Mutating a minibinder against a Schlafen AlbA-2 domain-containing protein

The target is a Schlafen AlbA-2 domain-containing protein from Pomacea canaliculata.

Target sequence: MEEEVGRETRNIEFKAAYTTLRERGNGLFDLVGKYVCGFLNSTEGGTLYFGVDDSGKVRGSLCSRGEEDKVRQIIDQSIRTIEPSVFPTSYRVHFCPVMEETGYLSDNLQVLEIEVYPTKSQGRLYDFKGHIYMRRDGSLQGPLKGREVQEWIRTYMETVTAAEHAGEPVGKQLHVLNMLLAAEQDKNKVLMQQVAAEREKNEALTKQLERLSQY

Starting minibinder: MEEELRAEFERLFRRLAALTARHHRDGSFEPPSHPPPFLIGSLSYGAAHPLDPEGREAFLERFPPDAREEARRLFDEMRRVRRRLRRLRR

Predicted complex (target, then binder):
Amino acid sequence: MEEEVGRETRNIEFKAAYTTLRERGNGLFDLVGKYVCGFLNSTEGGTLYFGVDDSGKVRGSLCSRGEEDKVRQIIDQSIRTIEPSVFPTSYRVHFCPVMEETGYLSDNLQVLEIEVYPTKSQGRLYDFKGHIYMRRDGSLQGPLKGREVQEWIRTYMETVTAAEHAGEPVGKQLHVLNMLLAAEQDKNKVLMQQVAAEREKNEALTKQLERLSQY
Amino acid sequence: MEEELRAEFERLFRRLAALTARHHRDGSFEPPSHPPPFLIGSLSYGAAHPLDPEGREAFLERFPPDAREEARRLFDEMRRVRRRLRRLRR
Repeated sequence: MEEEVGRETRNIEFKAAYTTLRERGNGLFDLVGKYVCGFLNSTEGGTLYFGVDDSGKVRGSLCSRGEEDKVRQIIDQSIRTIEPSVFPTSYRVHFCPVMEETGYLSDNLQVLEIEVYPTKSQGRLYDFKGHIYMRRDGSLQGPLKGREVQEWIRTYMETVTAAEHAGEPVGKQLHVLNMLLAAEQDKNKVLMQQVAAEREKNEALTKQLERLSQY
Repeated sequence: MEEELRAEFERLFRRLAALTARHHRDGSFEPPSHPPPFLIGSLSYGAAHPLDPEGREAFLERFPPDAREEARRLFDEMRRVRRRLRRLRR
């Protein structure tokens, strides 16, 4: 059984407490927008932590419970600057409690956790303030220059073209993709039906037990 | 669903914090040296000190023997909740 170890990875970014959550207009707005944009463009999503150092040790960030609403507003405003629009269900903000070495929960330190869920982007790139950022190789790349955007597009198009040249005409590849999409939708429908059926079985068994208990 | 698992994890984390604080107050828990790793109550953060096998054992050894089993059980429950979240996200 493996246990996950706290490290910066392709999908996880740690920021030390040097950037306080109390500072307004300095750092937080820009860091959130850049990294969320980068996670969206990598399509795997990811999580940004404030209050964890590069080695994965928890340091905390200055943020009282009374400051949470202001910090959340800064985060929401930053993400709303990203284009195309990011739905609120595409990310989650959590203020994680910090336990000090004494066992007491800190009144003034928290770890800010911003989760970005995977997207099913199809050739679209998100930008923050007109700049494109991408999370690659465990780091944030950006703003991408025009040549870097062109190279990304070329690489993407080569992937599409290579699939076509593997003996699959465009129409056949589109048909295969449609079949795979339909299969995934059908699996989802089946799972929903199975959950409903199990709920019906539980209700029926509950009623049967009630009737038997009356005898 | 995911929200219920997160709430359960934070409840377990707060129970661990309360156990630690109680034994710290009576002197039977010896806190780690500074700057120590702090622990956080995040279900998604899997690498906090209590969930790292080596750090977990070092933390447990700071409890008296009779409290150590309860602390270990709390860590095991937190790991189980996190494992359930990982299965939901596949």

All structures and outcomes here are computed by comparing predicted complexes, and none is measured.

1. L51E gives a binder predicted to be far worse than the starting design. The binder's L51 lies in a loop and has no steady contact with the target, yet with glutamate there the complex cannot be placed reliably. Contacts do not explain this, although the leucine may help the binder hold its own shape.

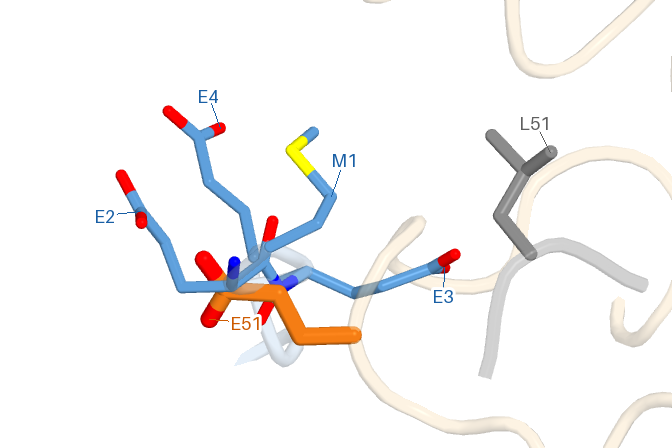
L51E overlaid on the earlier pose near target M1, E2, E3 and E4, with the old side chain gray, the new one orange and target residues blue. Here and below, any dashes link polar atoms that lie close in one sampled model; the description keeps to bonds found in a majority of the models.

2. Following F38H/L39I, the modelled complex is much less stable and has no dependable arrangement. In the starting binder's loop, F38 rests against target V58, R59, V98 and E100, while L39 touches target M99 and forms a backbone hydrogen bond with it. A smaller polar ring or a beta-branched side chain could disturb this fit, but their effects cannot be separated.

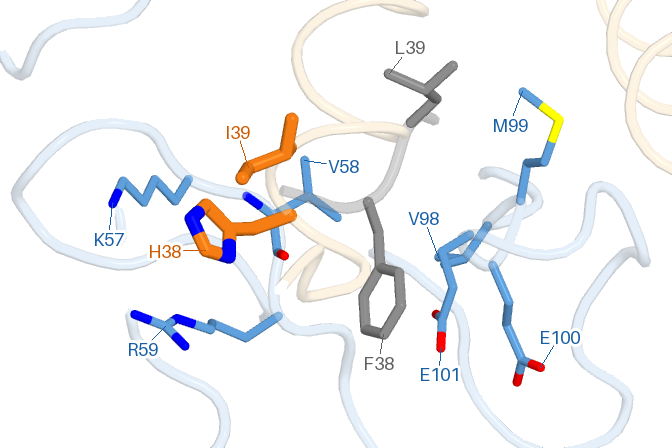
F38H/L39I overlaid on the earlier pose, with target V58, R59, V98, M99 and E100.

3. The R25F/A47K variant is set against the starting design, and its predicted binding is far inferior, with no clear docking position. The binder's R25, in the first helix, hydrogen-bonds to target Y104, and its loop residue A47 sits against target G6. Phenylalanine has no side-chain group for that bond, and lysine may crowd the spot alanine fills. Either could be responsible.

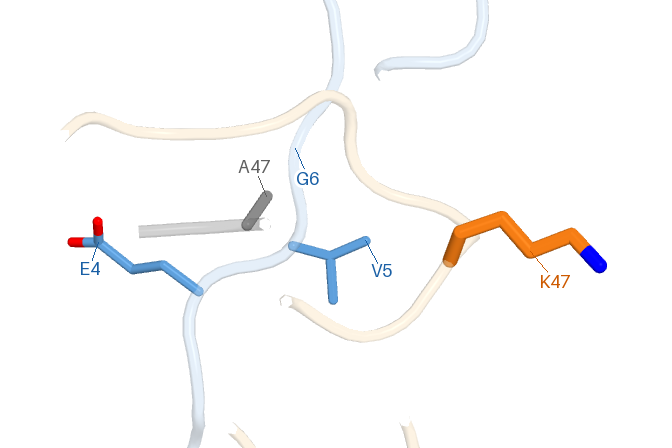
A47K overlaid on the earlier pose, with target E4, V5 and G6.

4. The F59K variant shows sharply reduced binding in the prediction, and its placement on the target is uncertain. The binder's F59, in the second helix, only grazes target M99. So slight a contact hardly accounts for the loss, which suggests that the ring supports the binder's fold in a way charged lysine cannot.

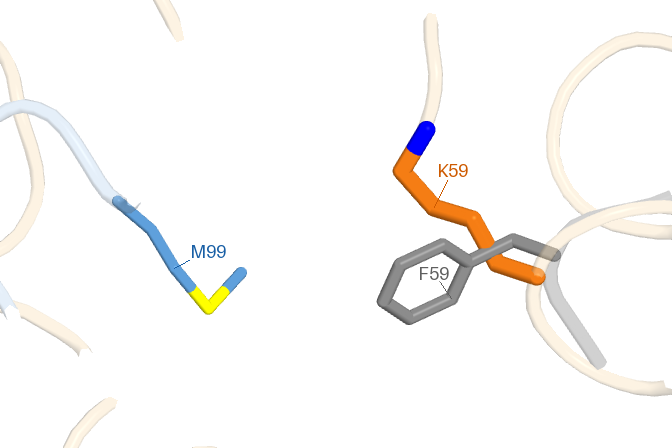
F59K overlaid on the earlier pose, with target M99.

5. The interaction made by the I40L variant is predicted to keep about the strength of the starting design. The binder's loop residue I40 lies against V58 and V111 of the target. Leucine retains both and reaches target C96, while binder R6 gains a hydrogen bond to target H94. This nonpolar patch seems to accept either isomer, and I40 stays.

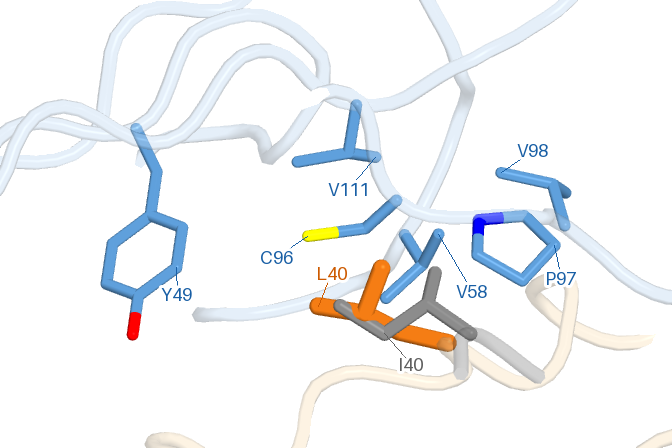
I40L with target V58, C96 and V111.

6. Predicted affinity following R6Y turns out higher. In the binder's first helix, R6 forms a salt bridge with target E115 but also sits close to the positive charge of target R92. Tyrosine hydrogen-bonds to E115 and lays its ring against R92 and H94. The likely benefit is that it keeps a polar link while replacing repulsion with packing. Binder E2 also loses its close approach to the like-charged target E115, although binder R89 now lies near target R92. R6Y is carried forward as the best design so far.

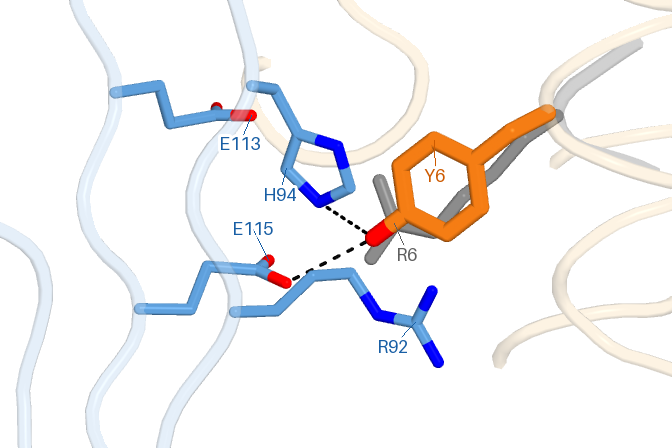
R6Y with target R92, H94 and E115.

7. G41Y/S44I makes a much poorer binder in the prediction, with no trustworthy pose. Both positions are in the binder's loop, where G41 forms a backbone hydrogen bond with target P97 and S44 hydrogen-bonds to target E115. Tyrosine adds bulk where the backbones meet, and isoleucine removes a hydroxyl. This variant alone cannot show which matters more.

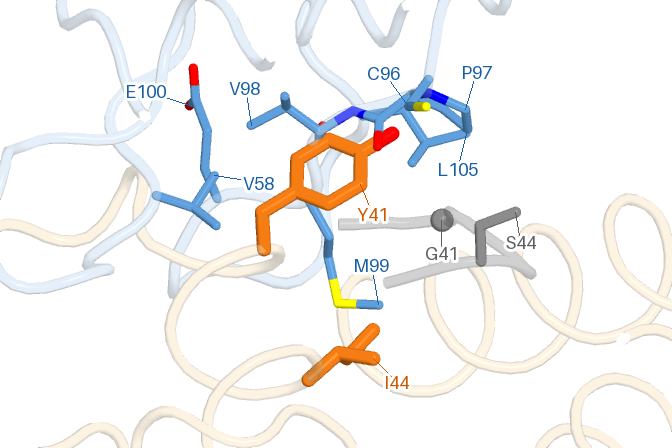
G41Y/S44I overlaid on the earlier pose, with target C96, P97, V98 and M99.

8. Following F9R/L39S, the modelled complex is about as stable as that of the best design so far. The binder's F9, in the first helix, has no steady target contact, whereas arginine forms a salt bridge with target E113. Serine at binder position 39 loses both the packing and the backbone bond with target M99, and the binder shifts. A gain may be offsetting a loss. Neither mutation is kept.

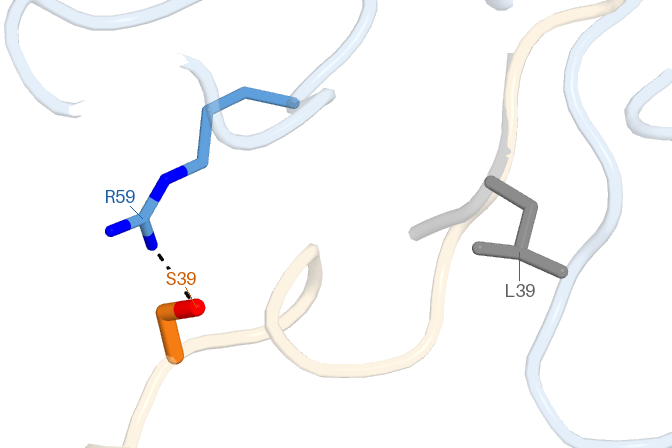
L39S with target R59, the old binder overlaid on the new pose.

9. The R25E/F38R variant is compared with the best design so far, and its predicted binding is superior. Binder E25 keeps the hydrogen bond to target Y104 and also packs against it. Binder R38 preserves phenylalanine's contacts with target V58 and V98. It lacks the earlier backbone bond to V58, but hydrogen-bonds to the backbone of target R59 and forms a salt bridge with target E100. Arginine's nonpolar stem and charged tip plausibly suit this mixed surface, though neither mutation can be credited alone. Both join R6Y in the best design so far.

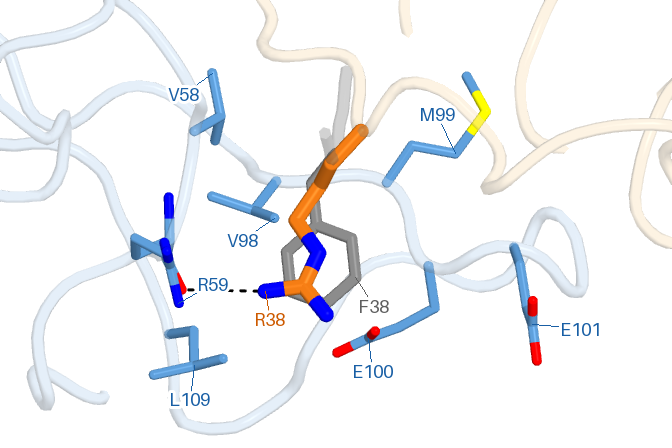
F38R with target V58, R59, V98 and E100.

10. The F29L variant shows essentially unchanged binding in the prediction. Phenylalanine and leucine at this binder loop position both merely brush target E101, so the ring appears to add little to the interface. Nearby, binder F59 gains contact with target M99 and binder F13 loses contact with target L105. F29 is retained.

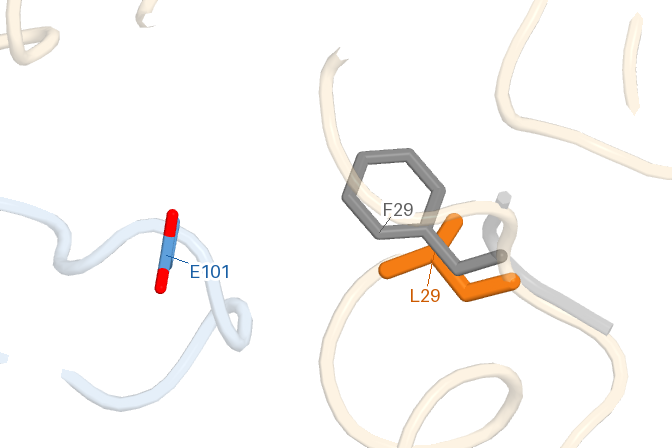
F29L with target E101.

11. The interaction made by the G41Y variant is predicted to lose a great deal of strength against the best design so far. The backbone hydrogen bond from binder position 41 to target P97 disappears, and the tyrosine only skims target V58, V98 and M99. Binder S42 also loses contact with target C96. Glycine probably permits a close approach or a backbone shape that tyrosine cannot, which could also explain the result of variant 7.

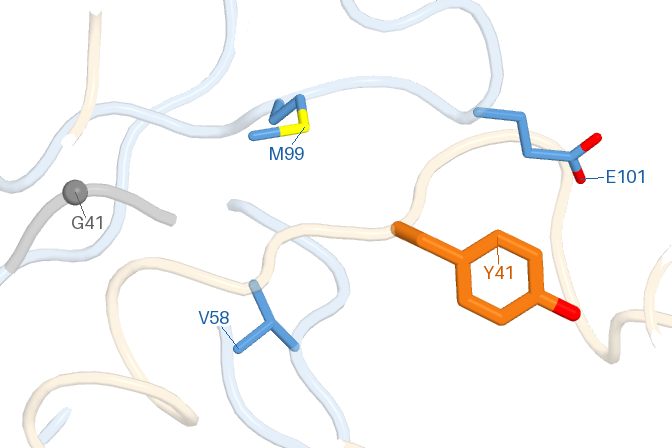
G41Y with target V58, M99 and E101, the old binder overlaid on the new pose.

12. Affinity following L39S is computed to be lower. Binder S39 touches target K57 and gives up both the packing and the backbone bond with target M99. The pose shifts, and binder I40 leaves target V98. Serine could in principle form the same backbone bond, so leucine's side chain probably holds the loop in position. F9R may have masked this cost in variant 8, although that variant also lacked R25E/F38R.

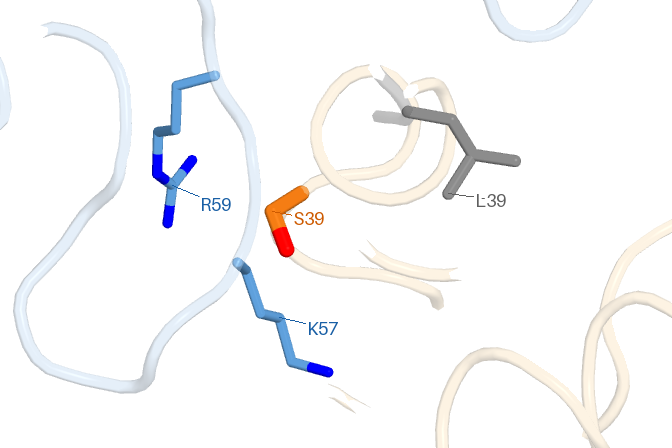
L39S with target K57 and R59, the old binder overlaid on the new pose.

13. I40L/G41Y yields a binder expected to be far worse. The pose moves, taking binder residue 40 from target V58, V98 and V111 to target R59. Binder Y41 lies against target M99, and the loop's backbone bonds to target P97 and M99 are both lost. Since I40L alone was neutral in an earlier design and G41Y alone is very damaging, tyrosine is the likely cause.

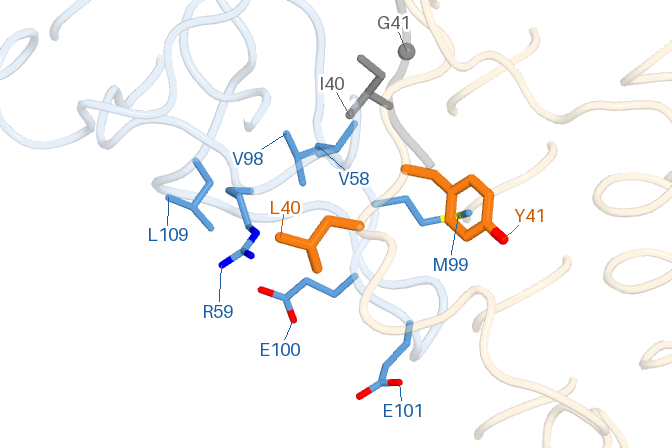
I40L/G41Y with target V58, R59, V98 and M99, the old binder overlaid on the new pose.

14. Following P36E, the predicted complex is about equally stable. The binder's loop residue P36 makes only glancing contact with target E101, and glutamate finds no steady partner. The position seems too peripheral for the added charge to matter, and P36 stays.

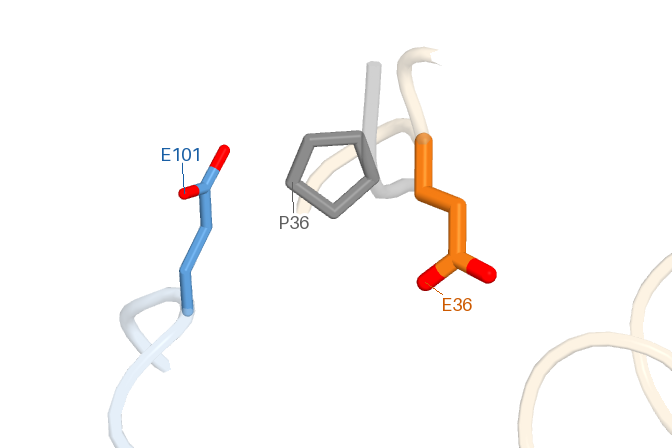
P36E with target E101.

15. The L39S/G41Y variant is weighed against the best design so far, and its modelled binding is far inferior. The binder's backbone bonds to target M99 and P97 vanish, Y41 ends up against target R59, and binder R38 and I40 both leave target V58. The shifted pose offers a salt bridge from binder R62 to target E101, but new contacts evidently do not make up for the displaced loop.

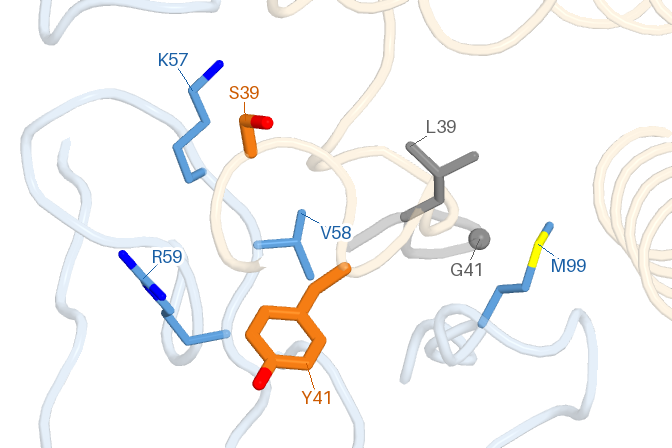
L39S/G41Y with target K57, V58, R59 and M99, the old binder overlaid on the new pose.

16. The T20V/G41Y variant shows greatly reduced predicted binding. Valine, in the binder's first helix, keeps threonine's contact with target G103 and adds target M99. However, binder Y41 again lacks the backbone bond to target P97, and in the shifted pose binder A21 and E25 no longer pack against target Y104. G41Y alone could account for the loss, so the effect of T20V remains unknown.

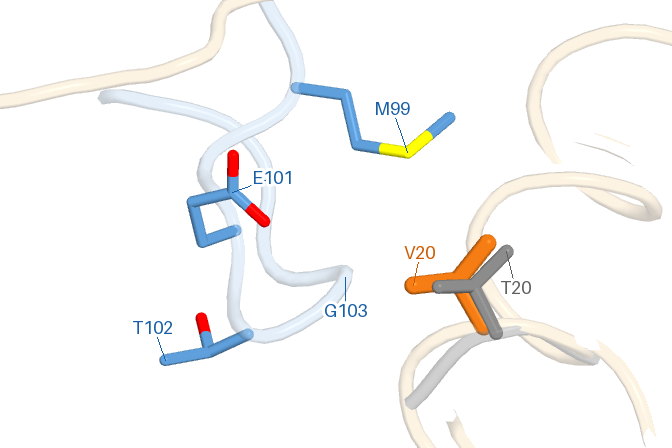
T20V with target M99, T102 and G103, the old binder overlaid on the new pose.

17. The interaction made by the P50G variant roughly matches the best design so far in computed strength. The binder's P50 has no steady target contact, and glycine comes only marginally within reach of target V58. Proline's rigidity seems dispensable at this point in the loop, but removing it brings no gain, so P50 is kept.

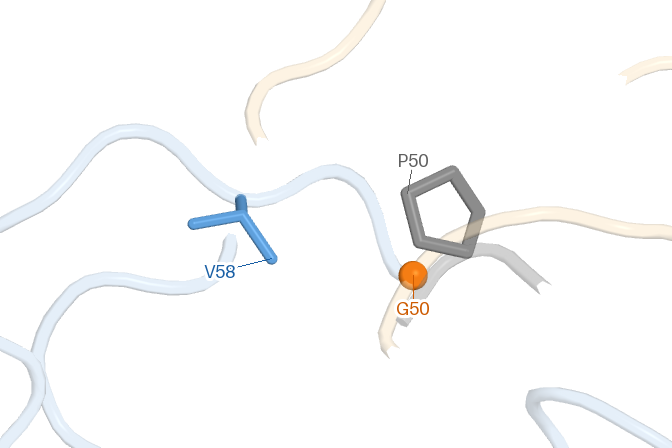
P50G with target V58.

18. Predicted affinity following L39M turns out about the same. Methionine in the binder's loop preserves both the packing and the backbone bond with target M99, and binder S44 gains a hydrogen bond to target E113. Together with the serine variants, this suggests that the position benefits from a sizeable nonpolar side chain, which need not be leucine. L39M is not carried forward.

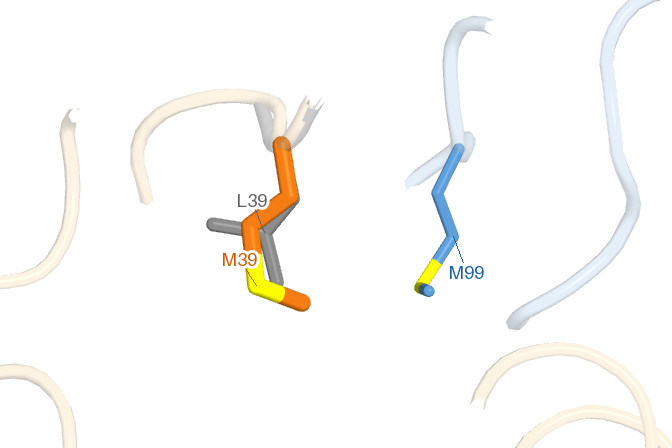
L39M with target M99.

The best design overall is variant 9, which carries R6Y/R25E/F38R. It is predicted to bind better than the starting design, and its interface is modelled with confidence.

Final sequence: MEEELYAEFERLFRRLAALTARHHEDGSFEPPSHPPPRLIGSLSYGAAHPLDPEGREAFLERFPPDAREEARRLFDEMRRVRRRLRRLRR

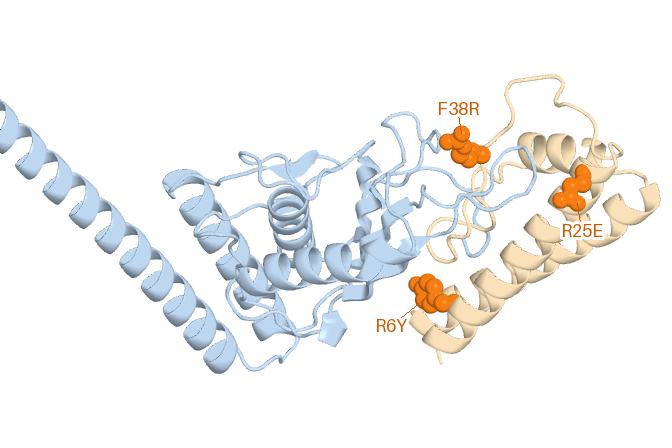
The final complex, with the target pale blue, the binder pale orange and the side chains that differ from the start shown as orange spheres.

Against this target, the predictions favor a binder loop that pairs its backbone with target P97 and M99. That means glycine at binder position 41, leucine or methionine at 39, and isoleucine or leucine at 40 to cover target V58 and V111. Beside this loop, binder F13, L16 and A17 give target M99 a nonpolar cover, and binder Y45 lies against target I12, F14 and Y49, although none of these binder residues was varied.

Around that core, the predictions favor side chains that combine packing with polar bonding. Tyrosine at binder position 6 suits target R92, H94 and E115. Arginine at 38, reaching target E100, and glutamate at 25, bonding to target Y104, are favored as a pair. The changes tried at binder positions 29, 36 and 50 make little difference. The predictions argue against tyrosine at 41, against serine on its own at 39, and against replacing binder L51 with glutamate or F59 with lysine, even though those last positions have little contact with the target.